# Shaping a minibinder against a Poribacteria protein

The target was a carboxymuconolactone decarboxylase-like domain-containing protein from a Poribacteria bacterium. Its mostly helical site mixed hydrophobic side chains, many of them methionines, with charged and polar ones.

Target sequence, possibly a single domain: MTLPKQIEDKIFEIRCMILQRGALDEKTKVLLAIATSVSCYCAHCHGEFKHMARMMGLTPEQIEEAEAIGLRMRERCQNDFWLYRMNDQGGVV

Starting 94-residue minibinder: SMSNEEVIELSEAAKEFAEEVIEAAEAAELDSEEVEESFQKLYAGQQKLNAALDQEDLSEEAKEEANEATFEMTKAQFKAVDLLMKLEEEEAAN

This is the structural model for those sequences.
């Protein structure tokens, strides 16, 4: 089931707003989007921003590093509840 | 640096080009090479407008036009990428 068209348009606008001129440059924001897309299992987002990054002139090495960061966070998130849920209590280990 | 009039003119041209790319991408009327060329033109123009927006003496009208243009150009960039992904999926299905 797709969202209503009006909601879809607003969501699309939010994605565009994120890439507008701001405190972080556009290439940095695209690399962050790649890492977060990998972390949260959004294959479409990952592919979308990976293509965007390539066409903006980011290197394969830069893109792969962002992907690696996202993979690490994803792996950590899967195990983090048991190992690191005590961060607010001064750490685990 | 760009004058106010130059910024407004570039912004109007950029919005027109972005709309053309959006329409062509949604109609699947671009091949992969044309998509990449269109994206690169959009990105280059957007970088120029973003640099102009850093100028301290830009009028409010010119700022508004440039911000609208950069927003439309980002929309076109996403539409172009969406088409490119669809074209690659079709090729991979062979």
């Amino acid at each position: 089931m797709t969202l209503p068209k009006q909601i879809e348009d607003k969501i699309f606008e939010i994605r565009c707003m994120i890439l507008q001129r701001g405190a972080l440059d556009e290439k940095t924001k695209v690399l962050l989007a790649i890492a977060t897309s990998v972390s949260c299992y959004c294959a479409h987002c990952h592919g979308e921003f990976k293509h965007m990054a390539r066409m903006m002139g980011l290197t394969p090495e830069q893109i792969e590093e962002a992907e690696a960061i996202g993979l690490r966070m994803r792996e950590r998130c899967q195990n983090d509840f048991w190992l690191y849920r005590m961060n607010d209590q001064g750490g685990v280990v | 640096s760009m004058s106010n009039e130059e910024v407004i003119e570039l912004s109007e041209a950029a919005k027109e080009f972005a709309e053309e790319v959006i329409e062509a991408a949604e109609a699947a009327e671009l091949d992969s090479e044309e998509v990449e060329e269109s994206f690169q033109k959009l990105y280059a123009g957007q970088q120029k407008l973003n640099a102009a927006l850093d100028q301290e003496d830009l009028s409010e009208e010119a700022k508004e036009e440039a911000n609208e243009a950069t927003f439309e150009m980002t929309k076109a960039q996403f539409k172009a990428v969406d088409l490119l992904m669809k074209l690659e999926e079709e090729e991979a299905a062979n």

The binder engaged the site through its second and third helices. Each step mutated the best design so far, called the template, and was compared with it. All structures and binding effects here were computed and would need confirming by experiment.

## The third helix and its surroundings

The first step, F78W with M85F, left predicted binding about the same. Binder Trp78 kept phenylalanine's contacts, including target Phe12, Leu19 and Met52, and added a hydrogen bond to the target's Arg15 backbone. Binder Phe85 lost target His44. The starting design remained the template.

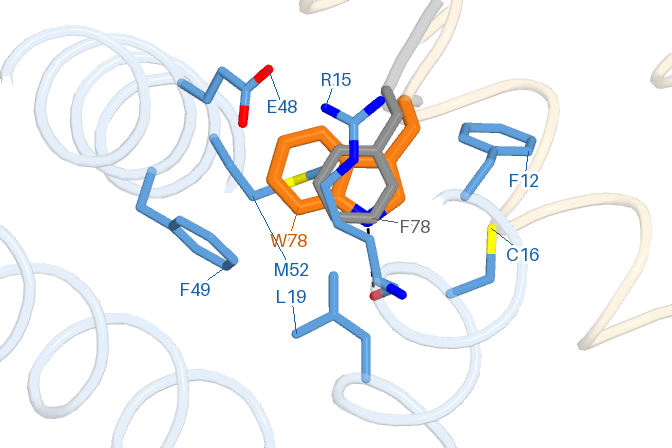
F78W, with the old side chain gray, the new one orange, and target residues including Phe12, Arg15 and Met52 blue. The close-ups each come from a single predicted structure, whose polar contacts are dashed; only those that persist from model to model count as bonds in the text.

E36Q with M85H was predicted to bind far worse. The binder's neutral Gln36 gave up a salt bridge to target Arg54, while its His85 kept target His51 but lost His44, Gly47 and Glu48. Either loss could have been responsible.

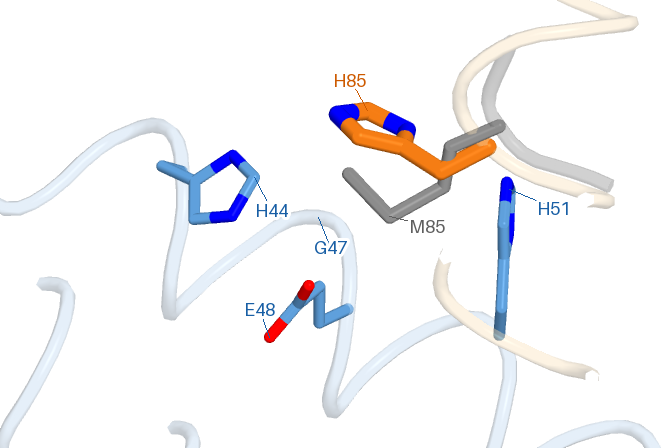
M85H beside target His44, Gly47, Glu48 and His51.

E36T, F71L and F78R together made a far poorer predicted binder. The variant could not be placed reliably on the target, so no contacts were available to explain why.

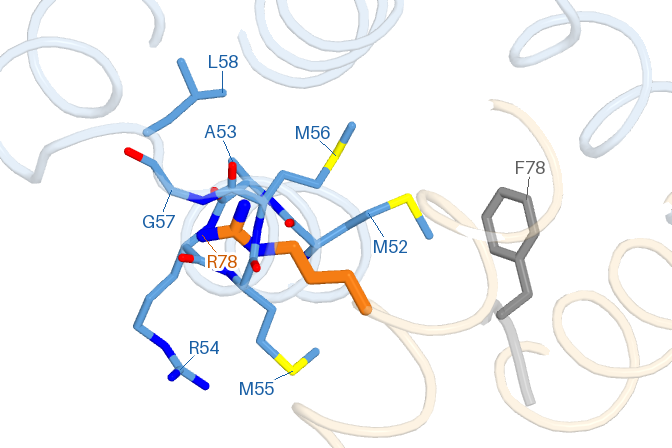
F78R laid onto the template's pose, with target residues Met52 through Leu58.

Y43L with F78Y was expected to make little difference. Binder Leu43 still met target Met56, and binder Tyr78 preserved the ring's packing while hydrogen-bonding to the target's Arg15 backbone. Elsewhere, binder Asn50 lost its hydrogen bond to target Glu26. The template stayed unchanged.

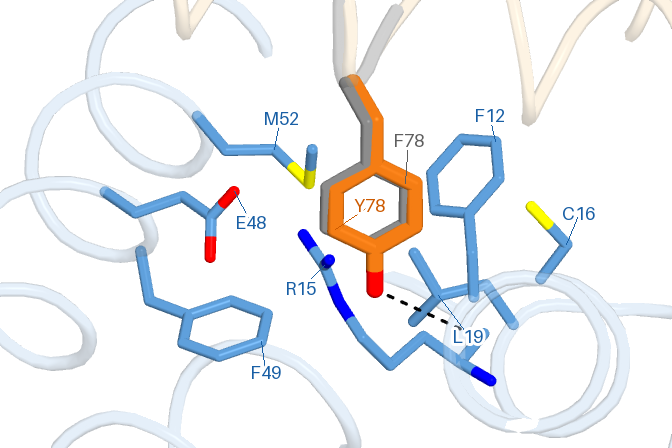
F78Y among target Phe12, Arg15, Leu19 and Met52.

## The second helix and the methionine patch

Q40K with Y43F was predicted to bind better and became the template. Binder position 40 only grazed target Met55, before and after. Binder Phe43 kept tyrosine's contact with target Met56 and also reached Glu26 and Lys27. Dropping the hydroxyl may have let the ring settle against the carbon portions of those charged side chains, though neither mutation was tested alone.

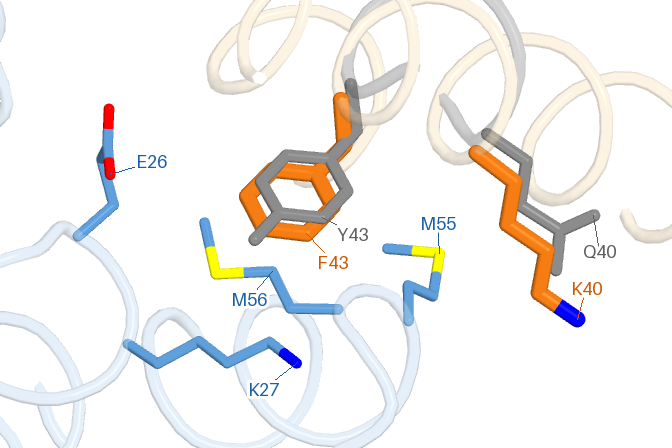
Y43F and Q40K near target Glu26, Lys27, Met55 and Met56.

F39Y with E88D was expected to hurt. Binder Phe39 had rested against target Met52, Met55 and Met56, and tyrosine lost Met56. Binder Asp88 preserved the hydrogen bond to target His51. One plausible cost was bringing a hydroxyl into a nonpolar patch.

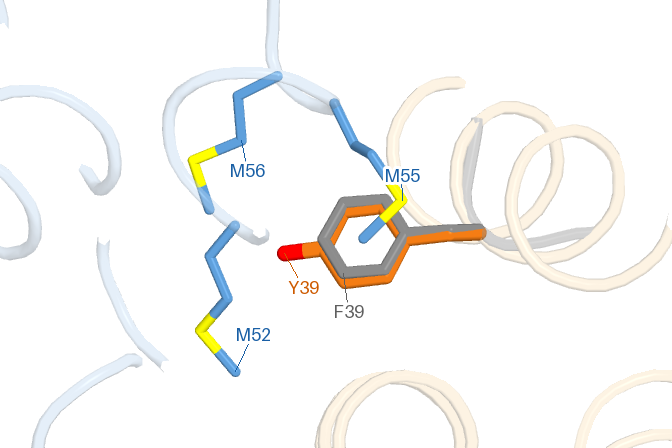
F39Y facing target Met52, Met55 and Met56.

## Around the target's Gln20 and Arg21 loop

F71S with T74W gave a poorer predicted binder. Binder Phe71 had covered target Glu13, Cys16, Met17 and Gln20, whereas little serine only brushed Gln20. Binder Trp74 exchanged threonine's contacts with target Cys16 and Gln20 for Glu26 and a hydrogen bond to the Leu19 backbone, apparently too little compensation.

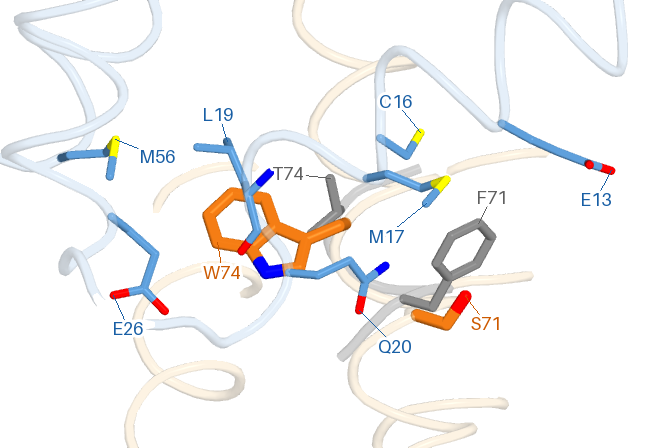
T74W and F71S near target Cys16, Met17, Leu19 and Gln20.

T70I with L84R was expected to hurt greatly. Binder Ile70 lacked the hydroxyl with which threonine had hydrogen-bonded to target Gln20, and binder Arg84 kept target Met55 but lost His51. The salt bridge from binder Glu36 to target Arg54 also vanished, perhaps disturbed by the added positive charge.

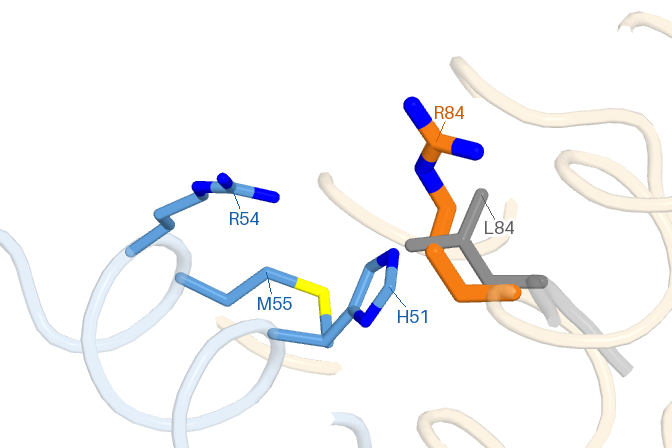
L84R beside target His51, Arg54 and Met55.

Pairing F43L with T70I led to worse predicted binding. Binder Leu43 touched target Met56 but no longer Glu26 or Lys27, and binder position 70 again lost its hydrogen bond to target Gln20. Hydrophobic character alone did not seem to replace a ring's reach or a hydroxyl's bond.

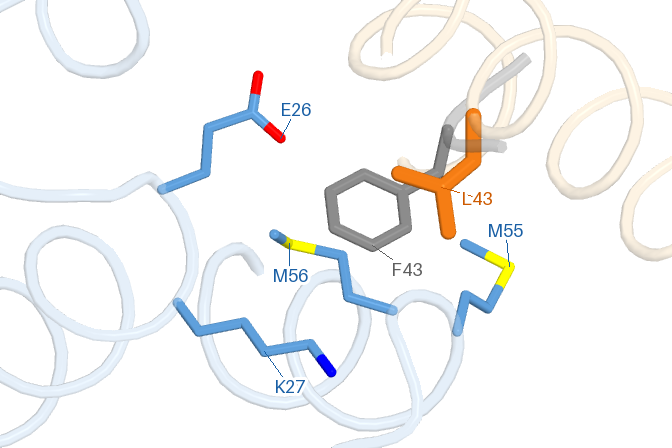
F43L near target Glu26, Lys27 and Met56.

E36L with T74L was predicted to bind worse. Both leucines maintained packing, but binder position 36 lost its salt bridge to target Arg54, and position 74 its hydrogen bond to target Gln20. These polar target residues probably preferred polar partners.

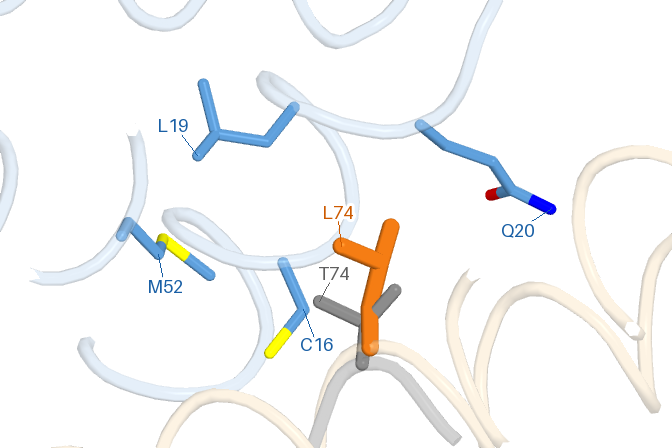
T74L beside target Cys16, Leu19, Gln20 and Met52.

L53V with F78D was predicted to bind about as well as the template and was not kept. Binder Val53 largely withdrew from target Arg21. Binder Asp78 shed much of the ring's packing but formed a salt bridge with target Arg15, which may have offset the loss.

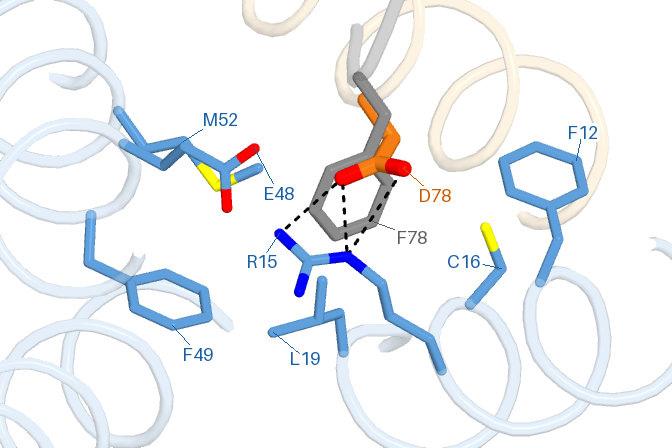
F78D among target Phe12, Arg15 and Met52.

D54E with F78H made a poorer predicted binder. Although still negative, the binder's longer Glu54 lost the salt bridge to target Arg21, suggesting that geometry mattered as well as charge. Binder His78 hydrogen-bonded to the target's Arg15 backbone but let go of Leu19, Glu48 and Phe49.

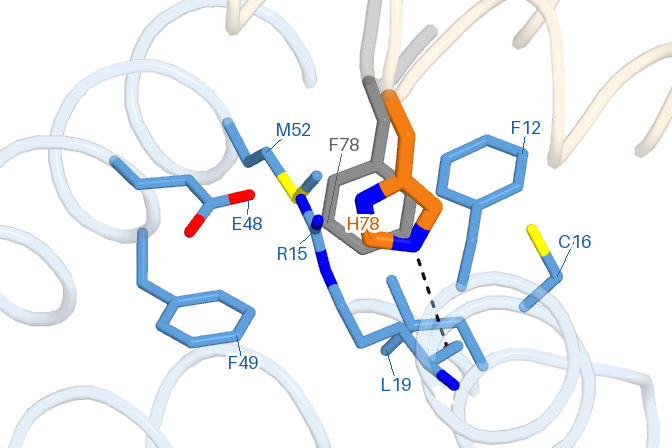
F78H among target Arg15, Leu19, Glu48 and Phe49.

## Aromatic positions on both helices

F43L with F71L was predicted to bind far worse. Binder Leu43 lost target Glu26 and Lys27 and scarcely reached Met56. Binder Leu71 lost target Glu13 but held Cys16, Met17 and Gln20, so the contacts pointed more toward position 43.

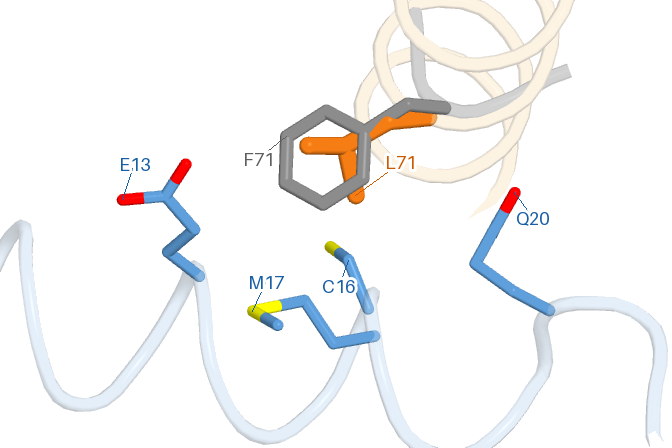
F71L beside target Glu13, Cys16, Met17 and Gln20.

F39L with D54A was expected to hurt badly. Binder Leu39 retained only Met55 of the target's methionine patch, and binder Ala54 had no charge to pair with target Arg21. The step thus thinned both packing and charge pairing along the second helix.

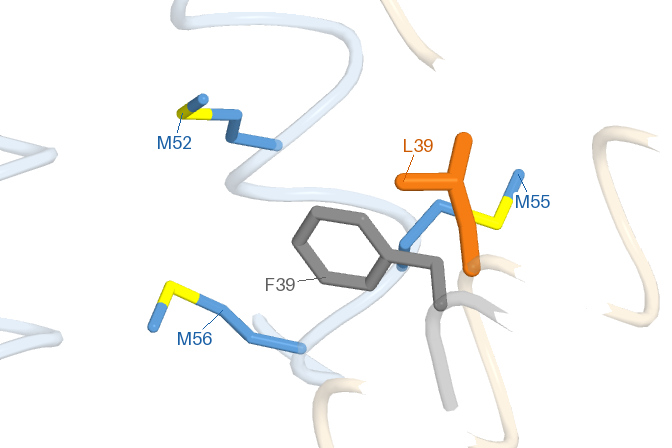
F39L facing target Met52, Met55 and Met56.

F39Y with Q77Y produced a far poorer predicted binder. This time binder Tyr39 kept target Met52, Met55 and Met56, while binder position 77 made only glancing contact before and after. The contacts did not explain so large a drop.

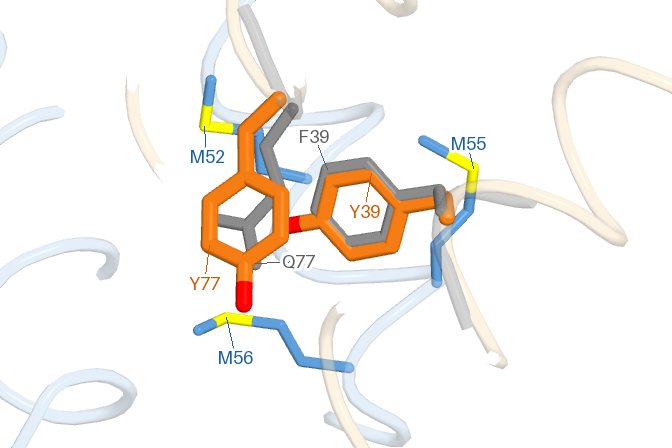
F39Y and Q77Y near target Met52, Met55 and Met56.

## The target's Phe12 helix and the interface edges

F71L, F78M and D82Q together were expected to help, and this design became the template. Binder Leu71 held target Cys16, Met17 and Gln20, and binder Met78 held target Phe12, Cys16, Leu19 and Met52, each a narrower footprint than phenylalanine's. Binder Gln82 removed a negative charge near target Glu48, and binder Lys75 gained a salt bridge to target Glu13. Better charge matching may have outweighed the lost packing, but no single mutation could be credited.

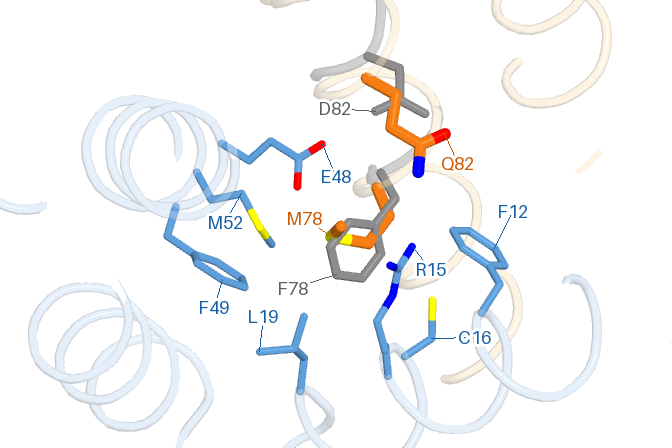
F78M and D82Q near target Phe12, Arg15, Glu48 and Met52.

The combination of K40L, K75W and Q82Y was predicted to bind worse. Binder Trp75 lay against target Phe12, Glu13 and Cys16, as lysine had, but could not form the salt bridge, a likely cost. Binder positions 40 and 82 lost only marginal contacts.

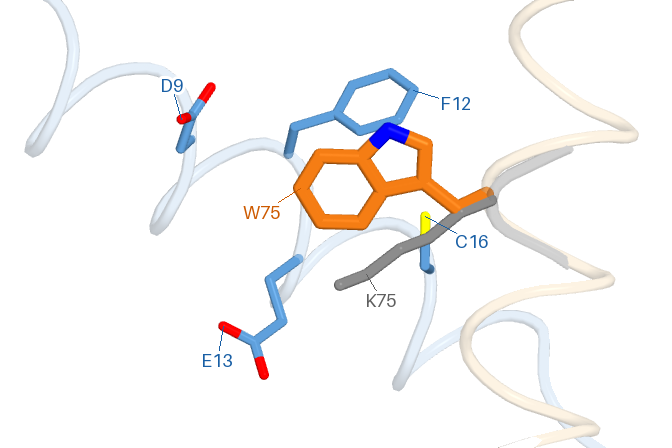
K75W beside target Asp9, Phe12, Glu13 and Cys16.

F39H, E88R and E89D gave a far poorer predicted binder. The binder's more polar His39 lost target Met52 and Met56, its Arg88 lost the hydrogen bond to target His51, and its shorter Asp89 gave up a faint contact with target His44.

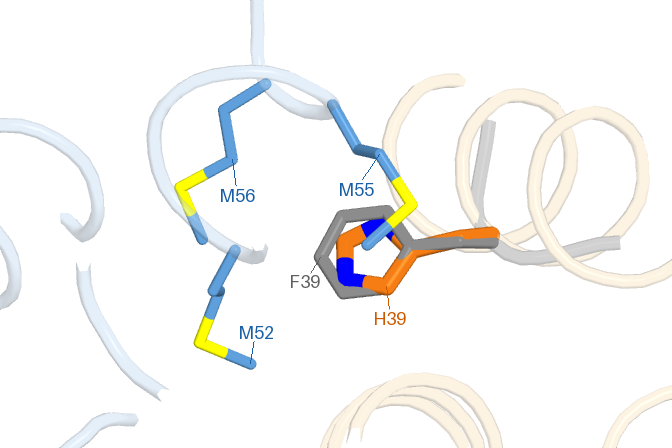
F39H facing target Met52, Met55 and Met56.

F43V with K75S was expected to hurt. Binder Val43 kept target Met56 but not Lys27. Binder Ser75 lost the salt bridge to target Glu13 and only skimmed Phe12 and Cys16. Both replacements were probably too short for the surfaces they faced.

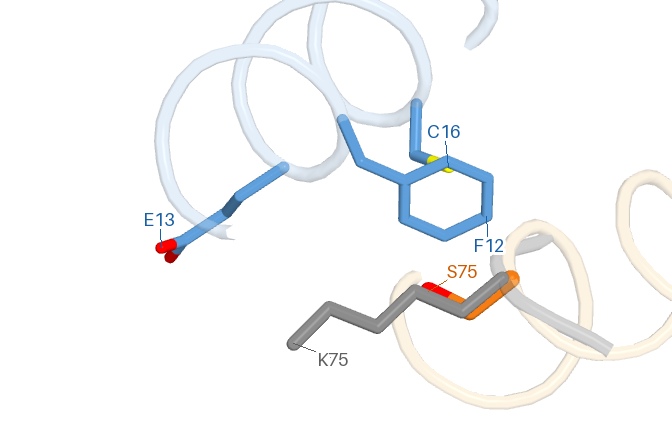
K75S beside target Phe12, Glu13 and Cys16.

## The whole interface

The best predicted binder carried Q40K, Y43F, F71L, F78M and D82Q.

Its sequence: SMSNEEVIELSEAAKEFAEEVIEAAEAAELDSEEVEESFKKLFAGQQKLNAALDQEDLSEEAKEEANEATLEMTKAQMKAVQLLMKLEEEEAAN

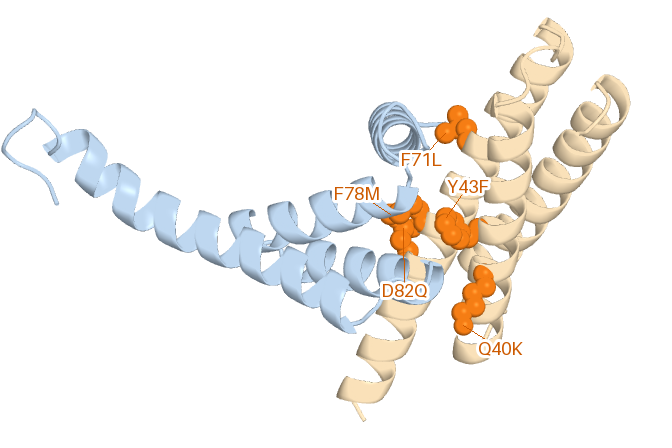
The final complex, with the target pale blue, the binder pale orange and the mutated side chains as orange spheres.

The predictions favored phenylalanine at binder position 39, against the target's methionines, and at 43, against target Lys27 and Met56. Binder positions 71 and 78 did not require rings, as leucine and methionine served there alongside a neutral Gln82. The binder's Val81, Leu84 and Met85 extended the hydrophobic face.

Around that face, the predictions favored matched polar partners: binder Glu36, Asp54 and Lys75 for target Arg54, Arg21 and Glu13, and binder Thr70 and Glu88 for target Gln20 and His51. Because mutations always came in groups, these preferences remained inferences. The changes to avoid appeared to be replacing binder Phe39, shrinking Phe43, cutting position 71 down to serine, introducing arginine at 78, 84 or 88, and giving up salt bridges or side-chain hydrogen bonds for hydrophobic bulk.